User: The target is an EF-hand domain-containing protein: MPAAWTDKDERMYDHVKDSELDRGRSEDRAEEIAGRTVNKHRREEGRTPNKTTQGTGNPTSSLEDRTKDELYNRAKELDIDGRSKMTKEELIDAIRDRQ

The starting antibody Fv, numbered sequentially along each chain (heavy H:, light L:, target unprefixed), is: VH: QITLKESGPTLVKPTQTLTLTCTVSGFSLTEYAVNWIRQPPGKALEWLGVIGPKGFELYNAAFMSRLTITKDNSKNQVVLTMNNMDPVDTATYYCARDFIVNDKISFDYWGQGTLVTVSS VL: DIQMTQSPSSLSASVGDRVTITCKASQDISKYLAWYQQKPGKAPKLLIYDASSRYTGVPDRFSGSGYGTDFTFTISSLQPEDIATYFCQQYYSLTITFGQGTKLEIK

Structure prediction before any mutation:
Amino acid sequence: MPAAWTDKDERMYDHVKDSELDRGRSEDRAEEIAGRTVNKHRREEGRTPNKTTQGTGNPTSSLEDRTKDELYNRAKELDIDGRSKMTKEELIDAIRDRQ
Amino acid sequence: QITLKESGPTLVKPTQTLTLTCTVSGFSLTEYAVNWIRQPPGKALEWLGVIGPKGFELYNAAFMSRLTITKDNSKNQVVLTMNNMDPVDTATYYCARDFIVNDKISFDYWGQGTLVTVSS
Amino acid sequence: DIQMTQSPSSLSASVGDRVTITCKASQDISKYLAWYQQKPGKAPKLLIYDASSRYTGVPDRFSGSGYGTDFTFTISSLQPEDIATYFCQQYYSLTITFGQGTKLEIK
């Protein structure tokens, strides 16, 4: 779920998605293109959810409660090889083995 | 037989507004999207924007402040309006129909193109 | 925007030669790529879509391959009528972009 989207960001998302659907793209591609368009626009305005310094999740919560992206970032901190090809469950197992 | 044809002025002065009309035949604007694409002399093609069957428009961000694409389904016409023309906008302007197979978009029918020169 | 870079910018070949043109995307575009032929003063013609699928009526000497960022267009046996500029197009992103083209001449 994208964090801190403004009403303008949501209107841009809806417009791009509806336009791509109107053109005949699948719903999955329309959503992907719309999301990437909003995120690109936010970066160009100096607003981006990917600029945060954290991406490993809350250290006091269970690993199962974290997103795959957070687990990937934690596995990167632990220097776990092959992390880019792992499922969420594989990331959890690998992180637990190192901690 | 499927055709698209661009029409409008071939000479425009700087700061003026360009209006081009794409007249289509052999397919319905309620079923196919139509794009505007231009080619400056000796340079790559540039996609300007599209209008879909339901009338939703998308524009290339580099041009969107100056572009409007509209259509009239009953007249088989798609209209490009481009404000504040500059000599760098000199190009051949094409309209083209979407070709879509399994989410794959390309352009199977193009108009012959119209050269628009922008000069004082 | 996704940049499409073609190589070479021009080439000369003899009738019957195998001709290869490459197109490189600035980011992964999966197989969302098309190839066009454009003769002087004419609109482009679609040859290949989906990286490797020939459009209706396109001779089988024209082919495409590739996935991700590196794509190849091939004419297996060059014919005199193949004199043209060839260019690629990505449709992975919202803004569609084109390669700058490869001018093909016959020796």
């Amino acid at each position: 779920m994208p964090a801190a989207w403004t009403d303008k960001d949501e209107r841009m998302y809806d417009h791009v998605k509806d336009s791509e659907l109107d053109r005949g793209r699948s719903e999955d591609r329309a959503e992907e293109i719309a999301g990437r368009t909003v995120n690109k626009h936010r970066r160009e305005e100096g607003r981006t959810p990917n600029k945060t310094t954290q991406g490993t999740g809350n250290p006091t919560s269970s690993l199962e409660d974290r997103t795959k992206d957070e687990l990937y970032n934690r596995a990167k901190e632990l220097d776990i090889d092959g992390r880019s090809k792992m499922t969420k469950e594989e990331l959890i197992d690998a992180i637990r083995d190192r901690q | 037989q499927i055709t698209l044809k661009e029409s409008g002025p071939t000479l425009v002065k700087p700061t003026q507004t360009l209006t081009l009309t794409c007249t289509v035949s052999g397919f319905s604007l309620t079923e196919y999207a139509v794009n505007w694409i231009r080619q400056p002399p000796g340079k790559a093609l540039e996609w300007l924007g599209v209008i879909g069957p339901k009338g939703f428009e998308l524009y290339n961000a580099a041009f969107m402040s100056r572009l409007t694409i509209t259509k009239d389904n009953s007249k088989n016409q798609v209209v490009l309006t481009m404000n504040n023309m500059d000599p760098v906008d000199t190009a051949t302007y094409y309209c083209a129909r979407d070709f879509i197979v399994n989410d794959k978009i390309s352009f199977d029918y193009w108009g012959q193109g119209t050269l628009v020169t922008v000069s004082s | 925007d996704i940049q499409m870079t073609q190589s070479p910018s021009s080439l000369s070949a003899s009738v019957g030669d195998r001709v290869t043109i490459t197109c490189k995307a600035s980011q992964d575009i999966s197989k969302y790529l098309a190839w066009y032929q454009q003769k002087p003063g004419k609109a482009p013609k679609l040859l290949i879509y989906d990286a490797s699928s020939r459009y209706t009526g396109v001779p089988d000497r024209f082919s495409g391959s590739g996935y991700g960022t590196d794509f190849t267009f091939t004419i297996s046996s060059l014919q005199p009528e193949d004199i043209a500029t060839y260019f690629c197009q990505q449709y992975y992103s919202l803004t569609i972009t084109f390669g700058q083209g490869t001018k093909l001449e016959i020796k």

Advisor: All structures and binding effects here are a model's predictions, plausible but unmeasured.

User: Does swapping H:aspartate 103 to proline and L:tyrosine 32 to tryptophan disrupt association with the target?

Advisor: Yes, predicted association is severely disrupted. H:Asp103 originally hydrogen-bonds to Ser26 and, like L:Tyr32, rests against Arg29. Proline cannot make aspartate's side-chain bonds, but the variant has no reliable pose to show which swap matters.

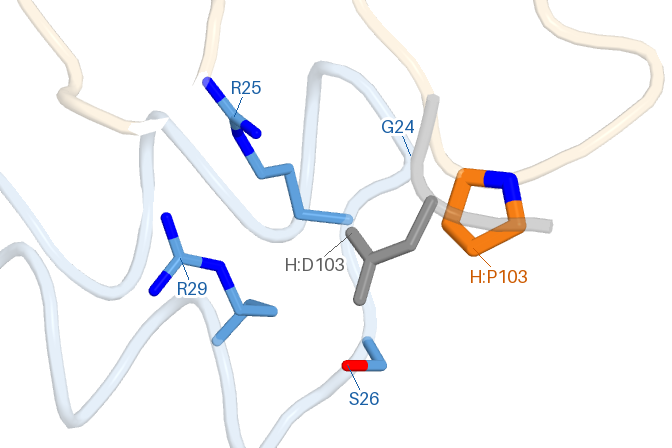
H:aspartate 103 to proline near Arg25, Ser26 and Arg29, with the old side chain gray, the new orange and the target blue. Dashes in these pictures mark polar contacts in a single prediction; a bond that most other predictions lack is treated as absent in the text.

User: What's the likely effect of H:glycine 52 to tyrosine with H:isoleucine 105 to tryptophan?

Advisor: Likely a large loss in binding. In the starting design, H:Gly52 grazes Asp22 and H:Ile105 lies against Arg23 and Arg25. Bulky rings may not fit here, though the variant cannot be placed confidently.

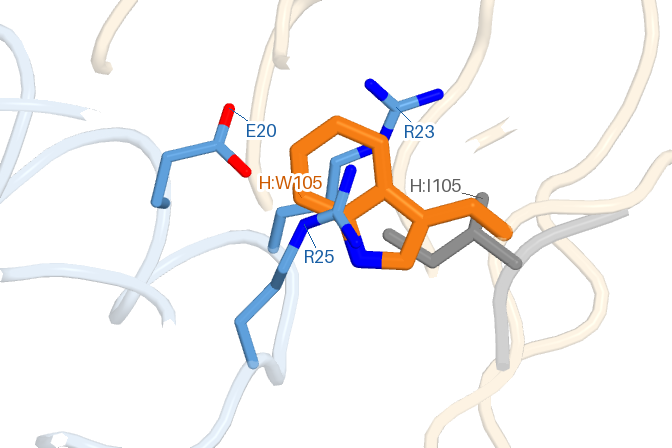
H:isoleucine 105 to tryptophan near Glu20, Arg23 and Arg25.

User: Would H:aspartate 98 to tyrosine with L:tyrosine 92 to aspartate be expected to raise or lower binding?

Advisor: Lower it sharply, most likely. The swaps remove H:Asp98's salt bridge to Arg23 and the ring L:Tyr92 lays against Arg29 and Arg36. No dependable pose emerges, and either loss could be responsible.

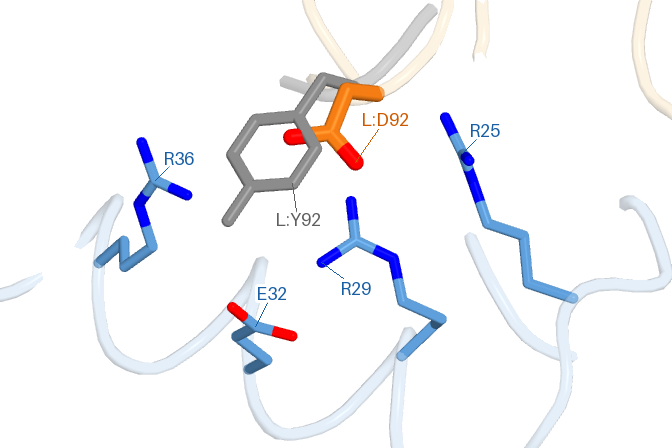
L:tyrosine 92 to aspartate near Arg29, Glu32 and Arg36.

User: Assess whether H:phenylalanine 56 to isoleucine with L:leucine 94 to alanine damages binding.

Advisor: It doesn't; predicted binding improves, making this the current lead. H:Ile56 keeps phenylalanine's contacts with Asp18, Ser19 and Asp22. L:Ala94 only skims Val16, Ile33 and Thr37, where leucine fits closely, and H:Gly55 and H:Glu57 lose backbone hydrogen bonds to Asp22 and Ser19, respectively. These contacts don't explain the gain.

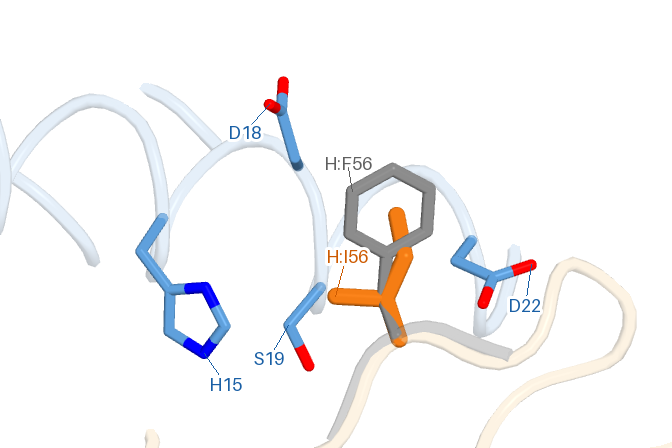
H:phenylalanine 56 to isoleucine near Asp18, Ser19 and Asp22.

User: Does H:leucine 58 to serine with L:glutamine 27 to valine disrupt association?

Advisor: No, modelled association is essentially unaffected, so the current lead stays. H:Ser58 gives up leucine's packing against Val16 and Ser19, and L:Val27 loses a glancing contact with Arg36. Both seem dispensable.

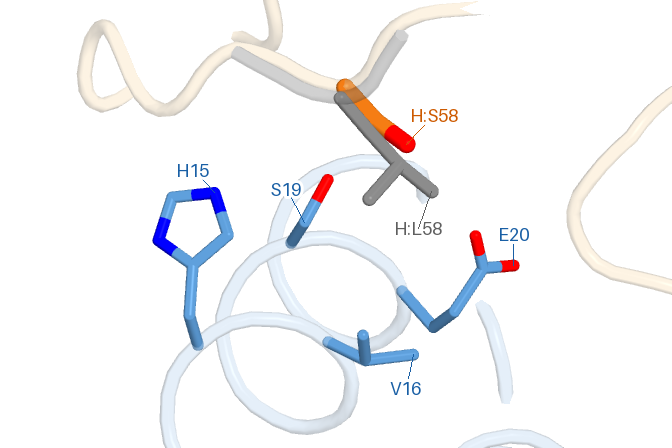
H:leucine 58 to serine near Val16 and Ser19.

User: What's the likely effect of H:glycine 52 to arginine with H:leucine 58 to lysine?

Advisor: Likely a large loss, with no trustworthy pose. Long cationic side chains replace glycine beside Asp22 and leucine against Val16 and Ser19. Crowding or repulsion from Arg23 could outweigh any attraction to nearby acids.

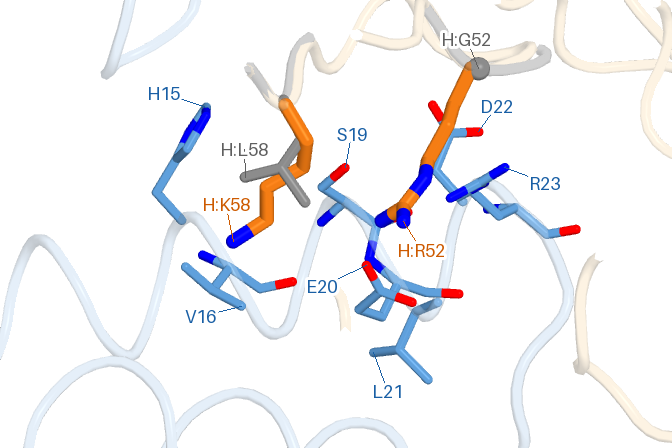
H:glycine 52 to arginine and H:leucine 58 to lysine near Val16, Ser19, Asp22 and Arg23.

User: Relative to the current lead, would H:glycine 52 to alanine with H:phenylalanine 107 to aspartate be expected to raise or lower binding?

Advisor: Lower it greatly, most likely. The original residues only brush Asp22 and Arg23, respectively, and the variant finds no convincing pose. Even a methyl may crowd H:52, or losing H:Phe107 may unsettle the antibody's own packing.

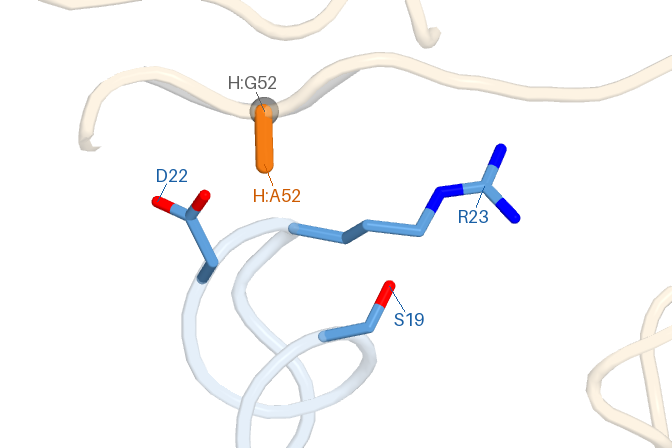
H:glycine 52 to alanine near Ser19, Asp22 and Arg23.

User: Assess whether H:phenylalanine 99 to tyrosine with H:isoleucine 100 to valine damages binding.

Advisor: It doesn't; computed binding is stable, and neither swap is kept. Neither ring at H:99 steadily contacts the target, and H:Val100 sits against Gly24 as isoleucine does.

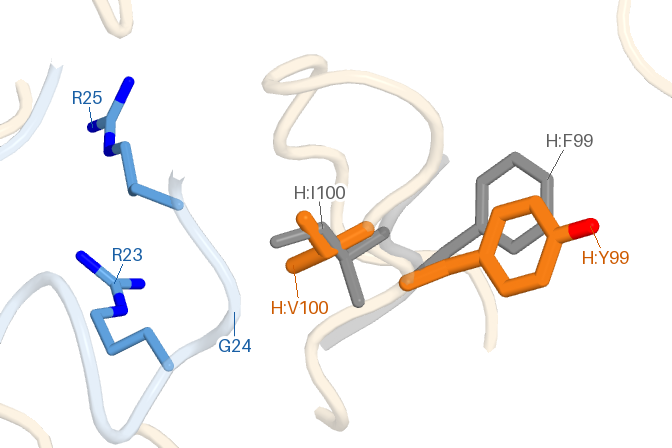
H:phenylalanine 99 to tyrosine and H:isoleucine 100 to valine, with Arg23, Gly24 and Arg25.

User: Does H:tyrosine 59 to histidine with L:serine 93 to glycine disrupt association?

Advisor: No, predicted association is about the same, and the current lead stands. H:59 has no lasting target contact either way. L:Gly93 gains a backbone hydrogen bond to Arg25 while H:Asp103 loses its own, possibly an even trade.

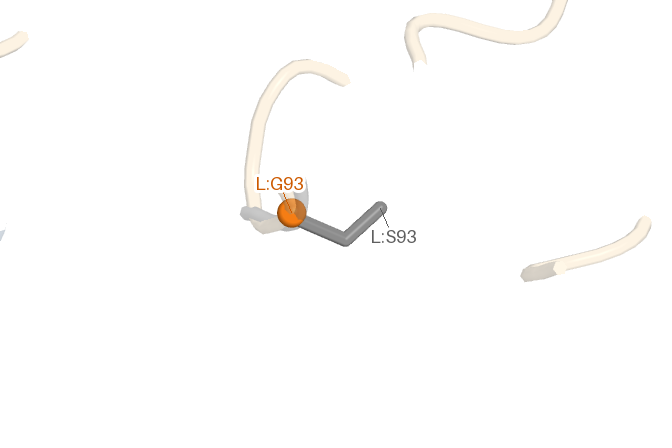
L:serine 93 to glycine, with no target residue near enough to draw.

User: What's the likely effect of L:tyrosine 32 to phenylalanine alone?

Advisor: Likely no real change, so it isn't adopted. Either ring leans on Arg29, suggesting that the hydroxyl contributes little.

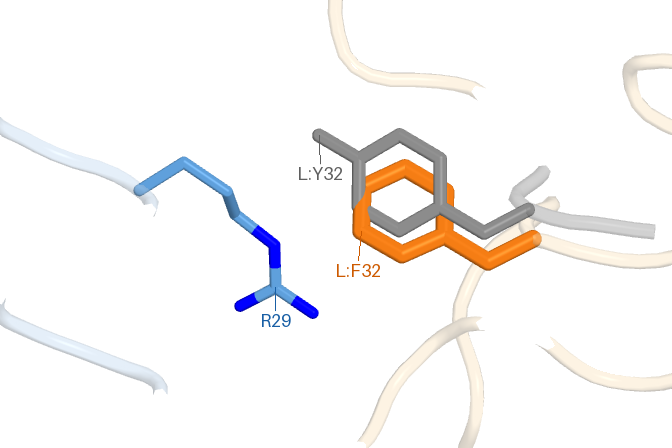
L:tyrosine 32 to phenylalanine beside Arg29.

User: Is L:serine 93 to aspartate predicted to raise or lower binding?

Advisor: Neither; it would likely leave binding unchanged. Serine lightly touches Arg25 and Ile33, whereas aspartate forms a salt bridge with Arg36 in a shifted pose. The cost of shedding water may offset that attraction. The current lead keeps serine.

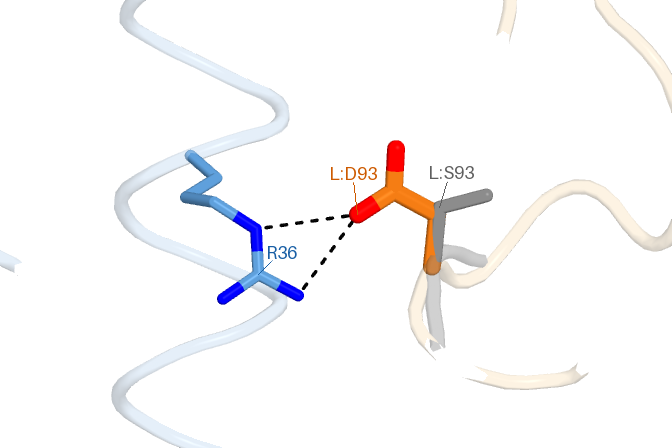
L:serine 93 to aspartate beside Arg36.

User: Assess whether H:lysine 104 to serine damages binding.

Advisor: It doesn't; modelled binding improves, and this becomes the current lead. Neither residue steadily touches the target, so direct contacts offer no explanation. Removing a positive charge may ease the approach to this arginine-rich surface.

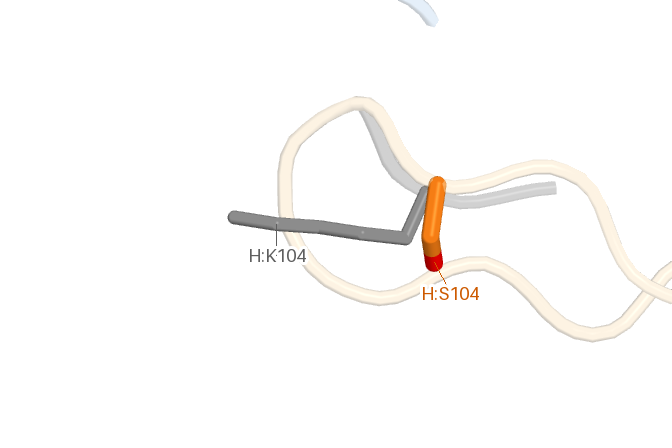
H:lysine 104 to serine, with no target residue near enough to draw.

User: Does H:isoleucine 56 to lysine with H:isoleucine 105 to aspartate disrupt association?

Advisor: Yes, predicted association weakens. H:Lys56 loses isoleucine's contact with Asp18. H:Asp105 still lies against Arg23 and Arg25 and adds salt bridges to them, but sits near the likewise negative Glu20. That repulsion or the lost packing may outweigh the bridges.

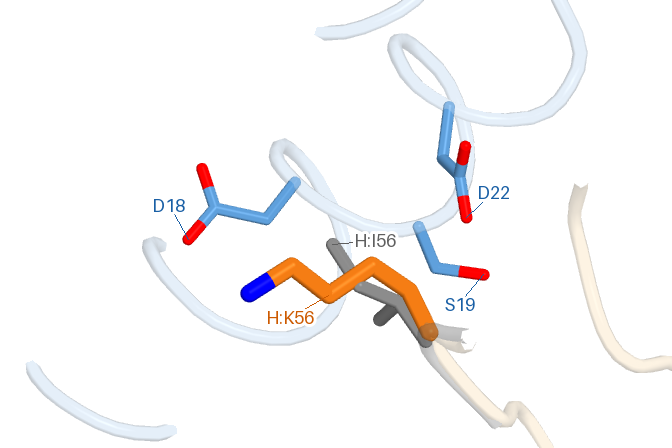
H:isoleucine 56 to lysine near Asp18, Ser19 and Asp22.

User: What's the likely effect of H:alanine 33 to asparagine with H:lysine 54 to tyrosine?

Advisor: Likely a large loss. H:Tyr54 preserves lysine's contacts with Asp22, and H:Asn33 hydrogen-bonds to the backbone of Arg23, a residue alanine hardly reaches. However, the pose shifts, and Arg23 loses its hydrogen bond with H:Asn35 and salt bridge with H:Asp98, plausibly the greater cost.

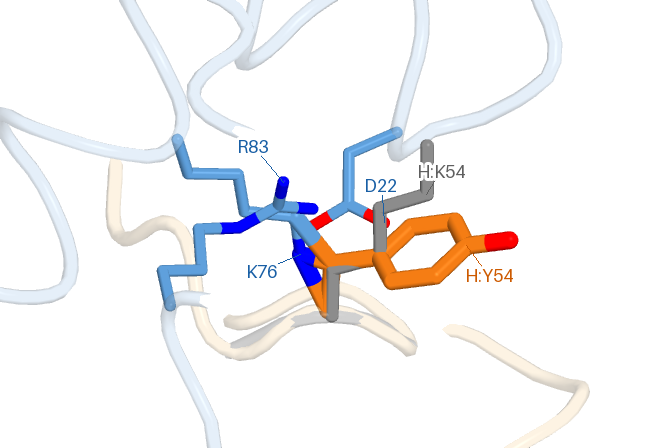
H:lysine 54 to tyrosine near Asp22, Lys76 and Arg83.

User: Would H:isoleucine 100 to valine with L:tyrosine 91 to aspartate be expected to raise or lower binding?

Advisor: Raise it, most likely, and both swaps enter the current lead. L:Asp91 keeps tyrosine's backbone hydrogen bond to Arg25 and adds a salt bridge. H:Val100 settles against Gly24, which isoleucine only grazes in the preceding lead. Valine's earlier neutral showing points toward the bridge, though neither swap is tested alone.

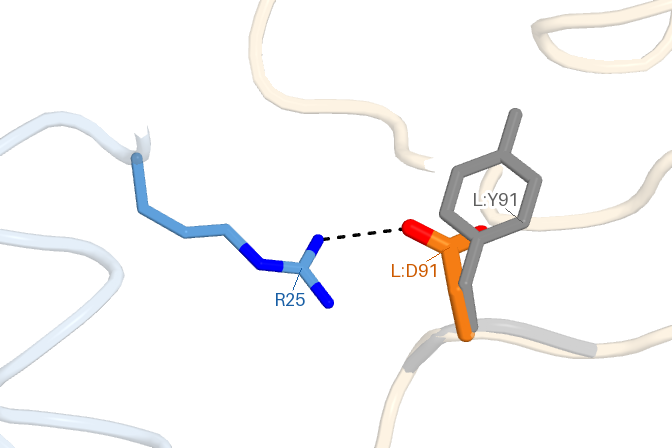
L:tyrosine 91 to aspartate beside Arg25.

User: Assess whether H:glycine 52 to leucine with L:tyrosine 32 to phenylalanine damages binding.

Advisor: It does; expected binding suffers badly. H:Leu52 presses against Ser19, Asp22 and Arg23, while H:Ile56 loses its hold on Asp22. L:Phe32 still meets Arg29 and is neutral alone in an earlier lead, so leucine intruding where glycine leaves room is the probable cause.

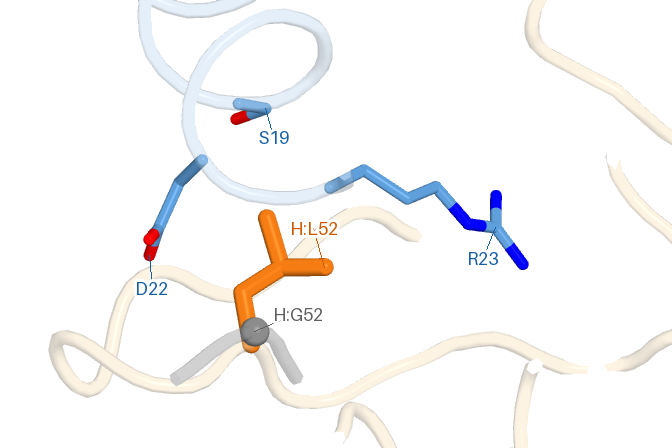
H:glycine 52 to leucine near Ser19, Asp22 and Arg23.

User: Does L:tyrosine 32 to leucine with L:aspartate 91 to tyrosine disrupt association?

Advisor: Yes, computed association weakens. L:Leu32 scarcely reaches Arg29, where the ring packs, and L:Tyr91 retains the backbone bond to Arg25 but forfeits the salt bridge. Both losses may contribute.

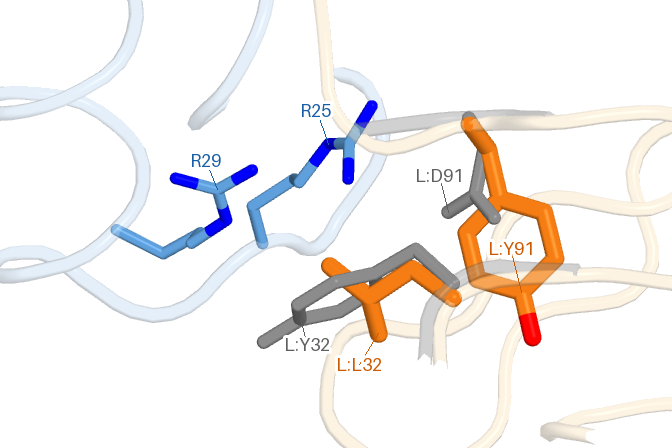
L:tyrosine 32 to leucine and L:aspartate 91 to tyrosine near Arg25 and Arg29.

User: Which variant ranks best overall?

Advisor: The one carrying H:Ile56, H:Val100, H:Ser104, L:Asp91 and L:Ala94. It is predicted to bind far better than the start, with a confidently modelled interface: VH: QITLKESGPTLVKPTQTLTLTCTVSGFSLTEYAVNWIRQPPGKALEWLGVIGPKGIELYNAAFMSRLTITKDNSKNQVVLTMNNMDPVDTATYYCARDFVVNDSISFDYWGQGTLVTVSS VL: DIQMTQSPSSLSASVGDRVTITCKASQDISKYLAWYQQKPGKAPKLLIYDASSRYTGVPDRFSGSGYGTDFTFTISSLQPEDIATYFCQQDYSATITFGQGTKLEIK

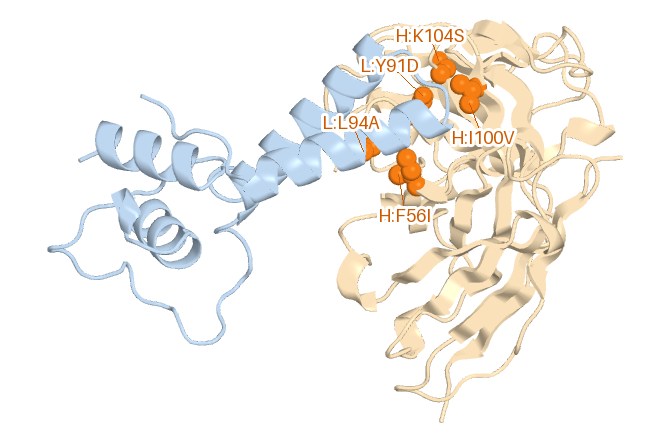
The final complex, with the target pale blue, the binder pale orange and side chains that differ from the start as orange spheres.

User: What does this target want from a binder?

Advisor: The predictions favor well-placed partners for its arginines. Arg23 takes an acid at H:98, a hydrogen-bonding asparagine at H:35 and aliphatic packing from H:Val50 and H:Ile105. Arg25 pairs with an acid at L:91, while aromatic rings at L:32 and L:92 cover Arg29, the latter also reaching Arg36. H:Asp103 hydrogen-bonds to Ser26, and L:Asp1 pairs with Lys40.

Around Asp22, they favor backbone hydrogen bonds from H:54 and H:56, a hydrophobic side chain at H:56 and glycine at H:52. Serine is preferred to lysine at H:104, and alanine suffices at L:94.

They argue against disturbing the Arg23 network or adding any side chain at H:52, although those swaps always come paired with another. Extra acids are no guarantee either: aspartate at L:93 brings no predicted gain, and the variant placing one at H:105, near Glu20, fares worse.